# Nanobody substitutions at the surface of a *Nakamurella* glutaredoxin family protein

The target was a glutaredoxin family protein from *Nakamurella*.

Target sequence: MTLFTRTGCHLCEDARRVVAQVSADCGEMWREVDVDDDPEDRAEYGDLVPVVLVDDVVHGYHTVEAAALRAALGY

Starting nanobody, numbered sequentially along the chain: QVQLQESGGGLVQAGGSLRLSCAASGSGLNIELMGWYRQAPGKQRELVAHSFIDGTTYYADSVKGRFTISRDNAKNTVYLQMNSLKPEDTAVYYCNALVEGGGGEYQVYWGQGTQVTVSS

Here is the predicted structure of the unmutated complex.
């Protein structure tokens, strides 16, 4: 899983908690990427954060639910 | 490599209390989330409680009001205070930790488990 975030993003805090919870429950690795660290990421995802990717495919943005994320990971 | 060690399990009478501890070993650890899970014989492992680095906590409905999770970030240690114990709480209790490595990558590590037995 990949979670794109931005400093000062309130929705990103909630999404991080959901991703972290699903990761801890399922044993799935993930990485967090600040969109402002790369101009291409900023251009693509900057206005959509938080963005969750599963297998490099957008699963969701703005909000994410634990049950839907578990199902997308095959759990 | 992060290693987790649980302690504080044992045999206790119904209505009694136990306090579990779990210490993560390693230097410079960034632990986003520490949690307690339990597995009873013949059942799937279930979440008991989580504690996030920012102090946010979550509890399973079956333990809410009886169990309290706390953590000491300076010691990389999480605790589970278990009060009003019931025979249904009998299980192996596992600690886990979600640890951030370099480059924003997060991985899960598990402890070996500690047995909690609540006698009626």
């Amino acid at each position: 899983m990949t979670l794109f975030t931005r400093t000062g993003c309130h929705l990103c805090e909630d999404a991080r908690r959901v991703v972290a919870q699903v990761s801890a429950d399922c044993g799935e690795m993930w990485r967090e990427v600040d969109v402002d660290d790369d101009p291409e990421d900023r251009a693509e995802y900057g206005d959509l954060v938080p963005v969750v990717l599963v297998d490099d495919v957008v699963h969701g943005y703005h909000t994410v639910e634990a049950a839907a994320l578990r199902a997308a990971l095959g759990y | 490599q992060v290693q987790l060690q649980e302690s504080g399990g044992g045999l206790v009478q119904a209505g009694g209390s136990l306090r579990l501890s779990c210490a993560a070993s390693g230097s410079g650890l960034n632990i986003e989330l520490m949690g307690w899970y339990r597995q009873a014989p013949g059942k799937q492992r279930e979440l008991v409680a989580h504690s996030f680095i920012d102090g946010t906590t979550y509890y399973a409905d079956s333990v809410k009001g009886r169990f309290t999770i706390s953590r000491d970030n300076a010691k990389n240690t999480v605790y589970l205070q278990m009060n009003s114990l019931k025979p249904e709480d009998t299980a192996v209790y596992y600690c886990n930790a979600l640890v951030e490595g370099g480059g924003g990558e997060y991985q899960v590590y598990w402890g070996q488990g500690t047995q909690v037995t609540v006698s009626s």

All structures and binding effects described here were computed, and none was tested by experiment.

## CDR3 along the target's helix and strand

In round 1, Gly103Met left predicted affinity essentially unchanged. This CDR3 glycine had only grazed target Glu32, and methionine made similarly marginal contact with target Arg31 and Glu32. The position appeared too peripheral for a longer side chain to matter, and the starting sequence remained the working design.

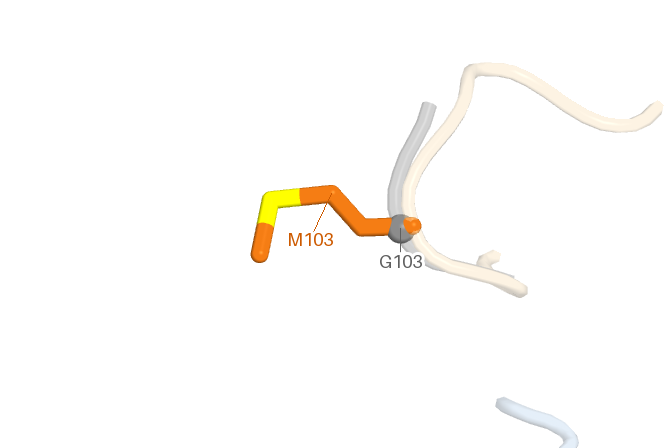
Gly103Met, with the old side chain in gray and the new in orange; target residues, blue in these close-ups, are too distant to appear here. In every panel, a dashed line is a polar contact in that particular model; the description keeps to bonds found in a majority of the models.

Round 2 introduced Asn96Arg, which was predicted to diminish binding sharply. Asn96, in CDR3, had hydrogen-bonded to the backbone of Ala24 in the target helix, whereas the variant could not be placed reliably on the target. Arginine was probably too long for a site that suited a short amide, and asparagine was retained.

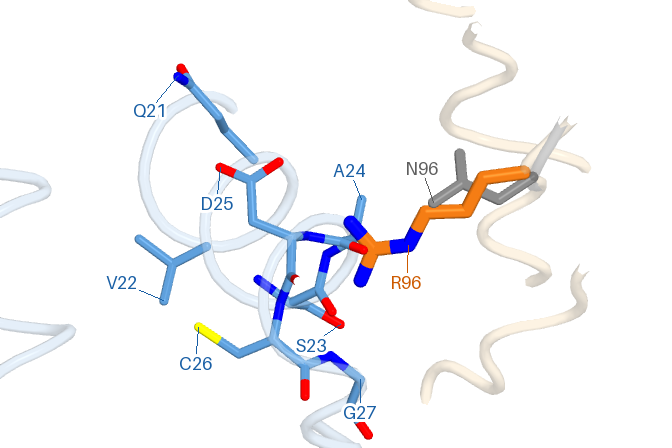
Asn96Arg, overlaid on the earlier design's pose, beside target residues Gln21 through Gly27.

With Tyr106Gly in round 3, the nanobody became far less likely to bind, by the model. Tyr106 of CDR3 had formed a main-chain hydrogen bond with Trp30 in the target strand and also packed against that residue. No dependable complex emerged with glycine, which removed the ring and may have loosened the loop. Tyrosine stayed.

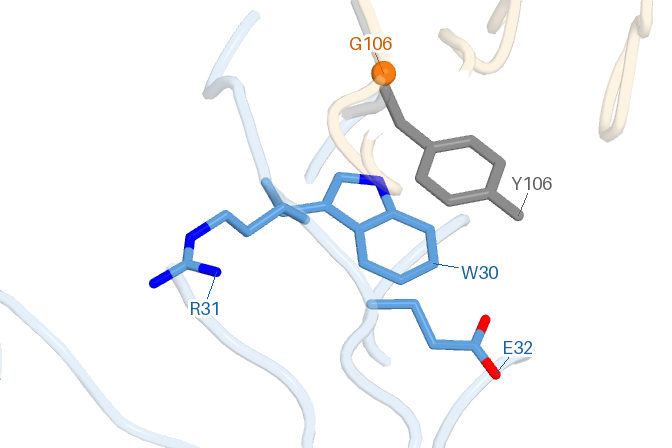
Tyr106Gly, overlaid on the earlier design's pose, with target Trp30, Arg31 and Glu32.

## The helix face and neighboring strand

The substitution in round 4, Phe52Trp, increased predicted affinity. In CDR2, phenylalanine had rested against target Arg17; tryptophan kept that contact and extended to target Ala20, although binder Leu33 lost its packing there. The broader indole plausibly covered more of the helix while still offering a flat face to the arginine. Trp52 entered the working design.

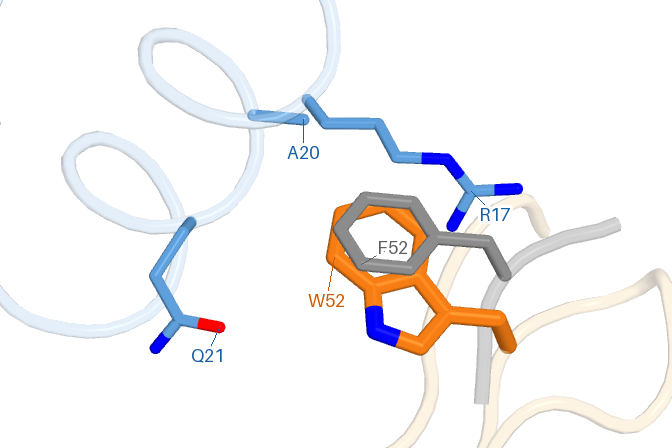
Phe52Trp with target Arg17, Ala20 and Gln21.

Round 5 repeated Gly103Met on this new background, and the variant performed about equally in silico. Both residues merely brushed target Arg31 and Glu32, again suggesting a position at the margin of the interface. Glycine was kept.

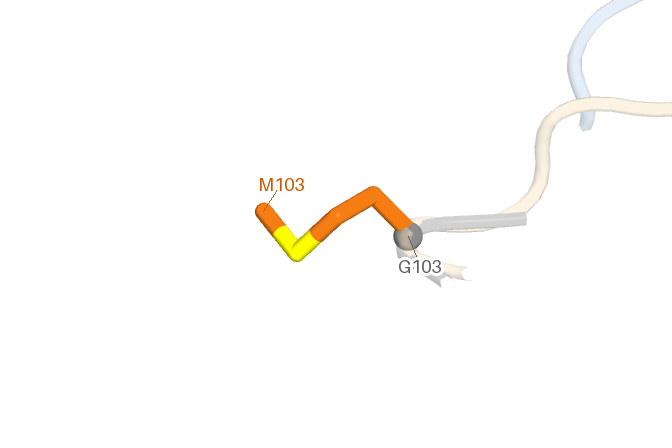
Gly103Met, with no target residue near enough to be drawn.

In round 6, Trp52His greatly decreased predicted affinity. Tryptophan's packing against target Arg17 and Ala20 gave way to an uncertain binding arrangement. Histidine is smaller and more polar than either tryptophan or phenylalanine, so the helix seemed to favor a broad, hydrophobic ring here. Trp52 remained.

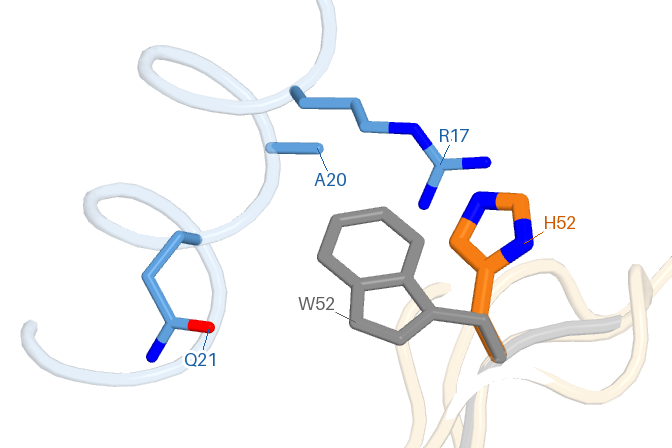
Trp52His, overlaid on the earlier design's pose, with target Arg17, Ala20 and Gln21.

Leu98Tyr, tested in round 7, underperformed by a wide margin in silico. The CDR3 leucine had lain against target Ala20, but the tyrosine variant had no trustworthy placement. A long, rigid ring may not have fitted so close to the helix, and the substitution was not adopted.

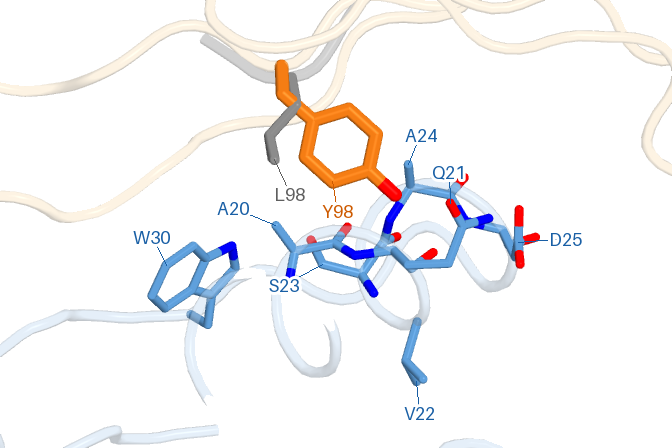
Leu98Tyr, overlaid on the earlier design's pose, with target Ala20 through Asp25 and Trp30.

Round 8 examined Tyr106Leu, and predicted affinity fell steeply. The model no longer settled on a complex, leaving no clear counterpart to tyrosine's backbone bond and packing with target Trp30. Since leucine restored the hydrophobic bulk that glycine lacked, greasiness alone was apparently insufficient. The working design kept Tyr106.

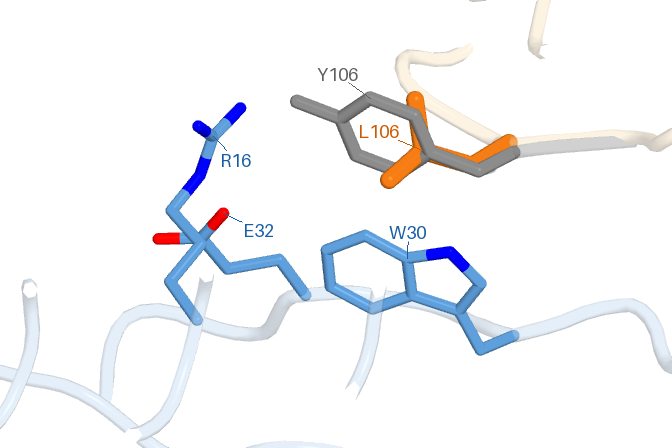
Tyr106Leu, overlaid on the earlier design's pose, with target Arg16, Trp30 and Glu32.

In round 9, Leu33Phe made binding much less likely, by the model. Leu33, in CDR1, had been in only faint contact with target Ala20 and Ala24, yet phenylalanine left the complex poorly defined. Those light contacts did not explain so large an effect, though the ring may have crowded the helix or neighboring binder residues. Leucine was retained.

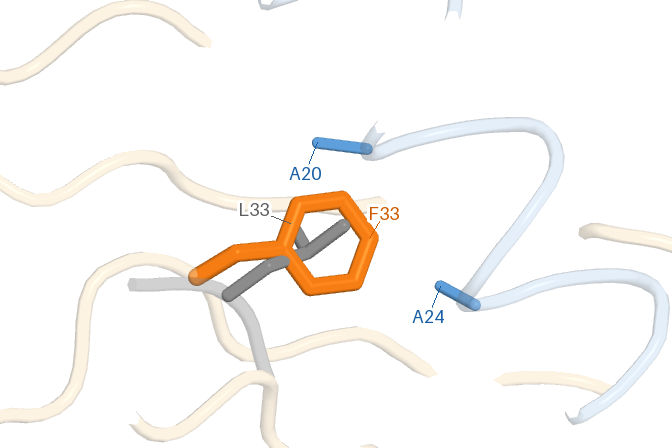
Leu33Phe with target Ala20 and Ala24.

## CDR3 from the strand to the end of the helix

Glu105Ile, the substitution in round 10, was predicted to boost binding. Both side chains at this CDR3 position packed against target Arg31, so the contacts offered no clear explanation. Glutamate had shown no salt bridge to the arginine, and a β-branched residue might have better supported an extended backbone beside the target strand. Ile105 was carried forward.

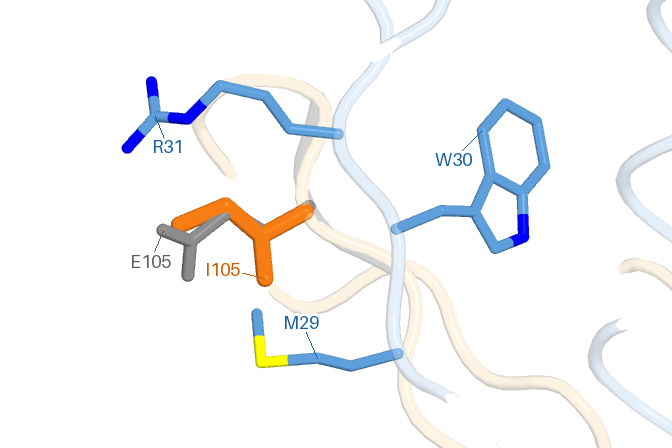
Glu105Ile with target Met29, Trp30 and Arg31.

Round 11 tested Val108Ile, which strongly underperformed the working design in silico. The CDR3 valine had packed against target Ala24 and Gly27, where the helix gives way to a loop; isoleucine kept only Ala24. Binder Ile105 and Gln107 gained packing on target Met29, but binder His50 lost its packing on target Gln21, as did binder Leu98 on target Trp30. One extra methylene group seemed enough to shift the interface, and valine stayed.

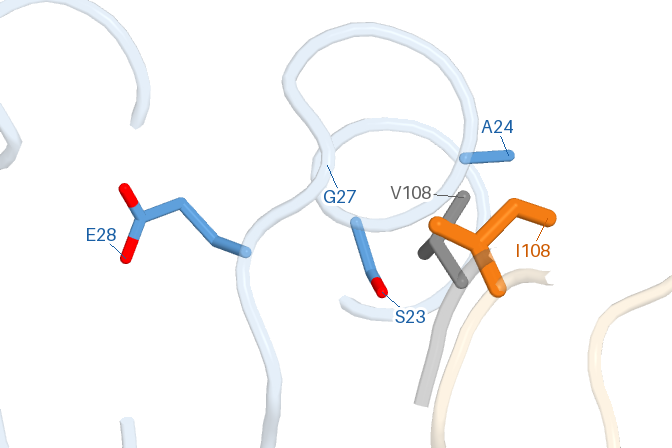
Val108Ile with target Ser23, Ala24, Gly27 and Glu28.

Asn96His in round 12 caused a large decrease in predicted affinity. Asparagine's hydrogen bond to the backbone of target Ala24 could not be confirmed for histidine, as the variant's placement was unreliable. Histidine and arginine can both donate hydrogen bonds, which suggested that asparagine's size and geometry mattered too. Asn96 was preserved.

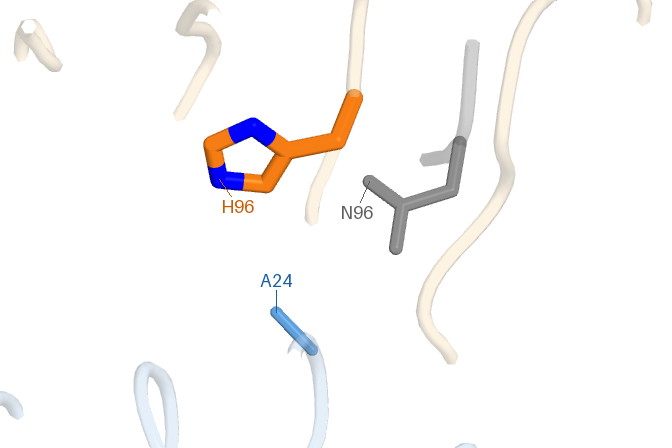
Asn96His with target Ala24.

In round 13, Leu98Val outperformed the working design in silico. Leucine had packed against target Ala20 and Trp30, while valine kept Trp30 and exchanged Ala20 for Ala24. Binder Leu33 regained target Ala20, and binder Glu32 came to rest on target Arg16. Binder Trp52 gave up its Ala20 contact but gained a hydrogen bond to the backbone of target Arg17. The shorter side chain may have let the nanobody settle more snugly on the helix, consistent with the result for bulky tyrosine. Val98 joined the working design.

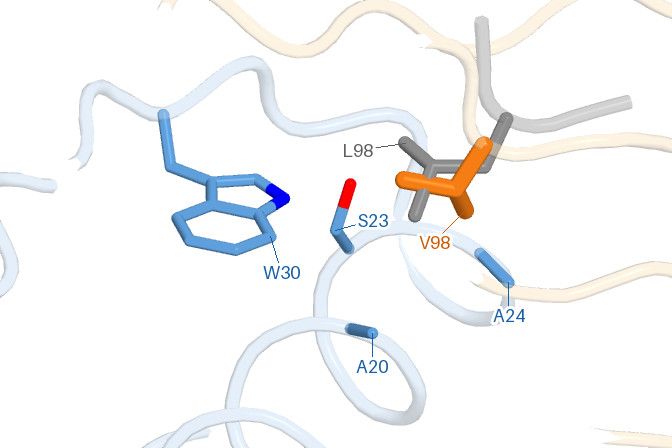
Leu98Val with target Ala20, Ser23, Ala24 and Trp30.

## Around target Ala24 and Trp30

Round 14 introduced Leu33Tyr, and predicted affinity decreased. In place of leucine's packing on target Ala20, tyrosine hydrogen-bonded to target Gln21 and packed against Gln21 and Ala24. Binder His50 switched from packing on Gln21 to hydrogen bonding with it, and binder Trp52 returned to Ala20. However, Trp52 lost its bond to the target Arg17 backbone, and binder Val98 lost target Trp30. The new polar contacts apparently did not repay the disturbance caused by a ring at this position, so Leu33 remained.

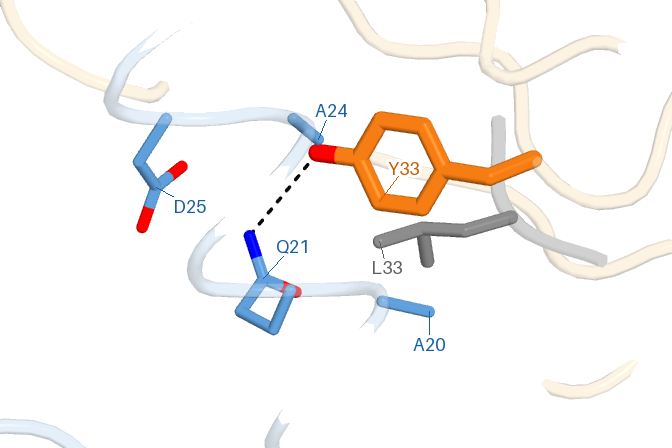
Leu33Tyr with target Ala20, Gln21, Ala24 and Asp25.

Tyr106Gln, in round 15, was predicted to diminish binding severely. Where tyrosine had paired with and packed against target Trp30, glutamine yielded no well-defined complex. Glycine, leucine and glutamine could all form a main-chain bond in principle, so the aromatic side chain was probably needed to hold that pairing in place. The substitution was discarded.

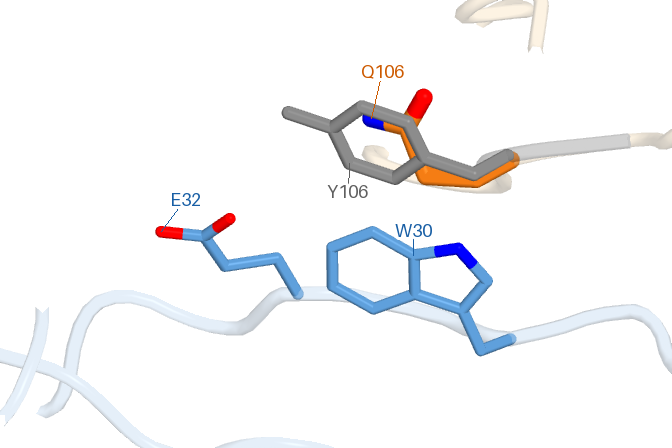
Tyr106Gln, overlaid on the earlier design's pose, with target Trp30 and Glu32.

In round 16, Val108Phe left the nanobody far less likely to bind, by the model. Valine had nestled against target Ser23, Ala24 and Gly27, whereas phenylalanine lay along the target loop at Gly27 and Glu28. Binder Asn96 also lost its hydrogen bond to the target Ala24 backbone. Like isoleucine, the ring seemed too large for this niche, and Val108 was kept.

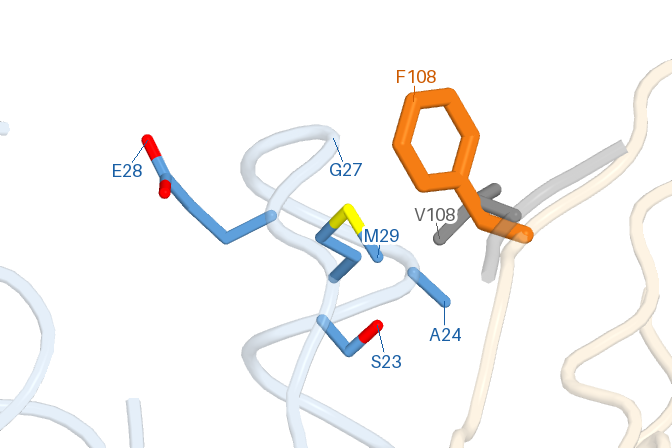
Val108Phe with target Ser23, Ala24, Gly27, Glu28 and Met29.

Round 17 revisited Tyr106Leu, now alongside Val98 and Ile105, and it again underperformed heavily in silico. No credible complex replaced the one in which tyrosine bonded to and packed on target Trp30. The intervening substitutions had evidently not relaxed the preference for tyrosine, and the working design was unchanged.

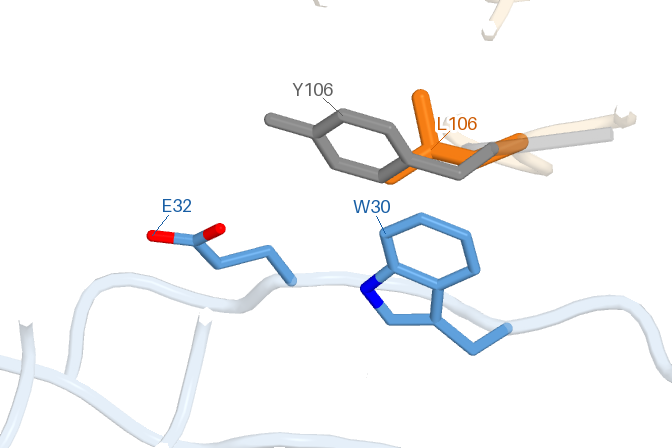
Tyr106Leu, overlaid on the earlier design's pose, with target Trp30 and Glu32.

## The resulting interface

The best design combined Phe52Trp, Leu98Val and Glu105Ile. It far outperformed the starting nanobody in silico, and its interface was modeled with confidence.

Final sequence: QVQLQESGGGLVQAGGSLRLSCAASGSGLNIELMGWYRQAPGKQRELVAHSWIDGTTYYADSVKGRFTISRDNAKNTVYLQMNSLKPEDTAVYYCNAVVEGGGGIYQVYWGQGTQVTVSS

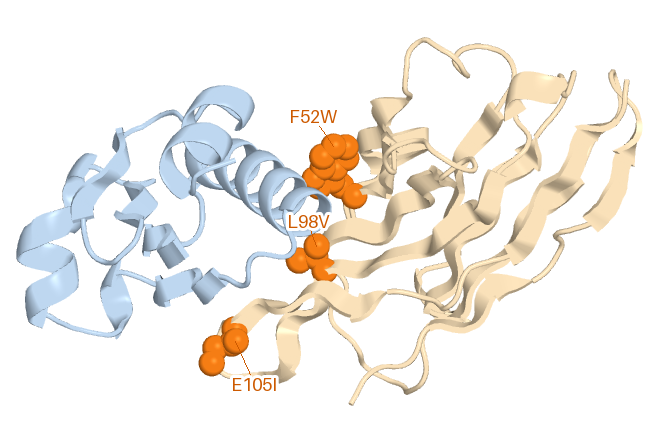
The whole final complex, with the target in pale blue, the nanobody in pale orange and side chains differing from the start as orange spheres.

Along the target helix, the predictions favored a broad aromatic side chain at binder position 52 and compact aliphatic ones nearby. Trp52 packed against target Arg17 and Gln21 and bonded to the Arg17 backbone. Binder Leu33 covered target Ala20, Val98 bridged target Ala24 and Trp30, and Val108 fitted against target Ser23, Ala24 and Gly27. The short amide of binder Asn96 was preferred for bonding to the Ala24 backbone.

Other helix contacts were present, although their importance was not probed by substitution. Binder Asp54 formed a salt bridge with target Arg17, and framework Tyr37 hydrogen-bonded to target Asp25. Binder Glu32, His50 and Thr56 packed on target Arg16, Gln21 and Arg17, respectively.

At the target strand, the model favored main-chain pairing, from binder Gly104 to target Glu32 and from binder Tyr106 to target Trp30, with the tyrosine also packed against Trp30. Isoleucine was preferred to glutamate at binder position 105, despite having no clear contact in the final complex, and position 103 was indifferent to methionine.

The predictions argued against non-aromatic residues at binder position 106, histidine at 52, rings at 33 or 98, and side chains larger than Asn96 or Val108. Added bulk was favored only at position 52; around target Ala24, a close fit with small side chains was predicted to serve binding best.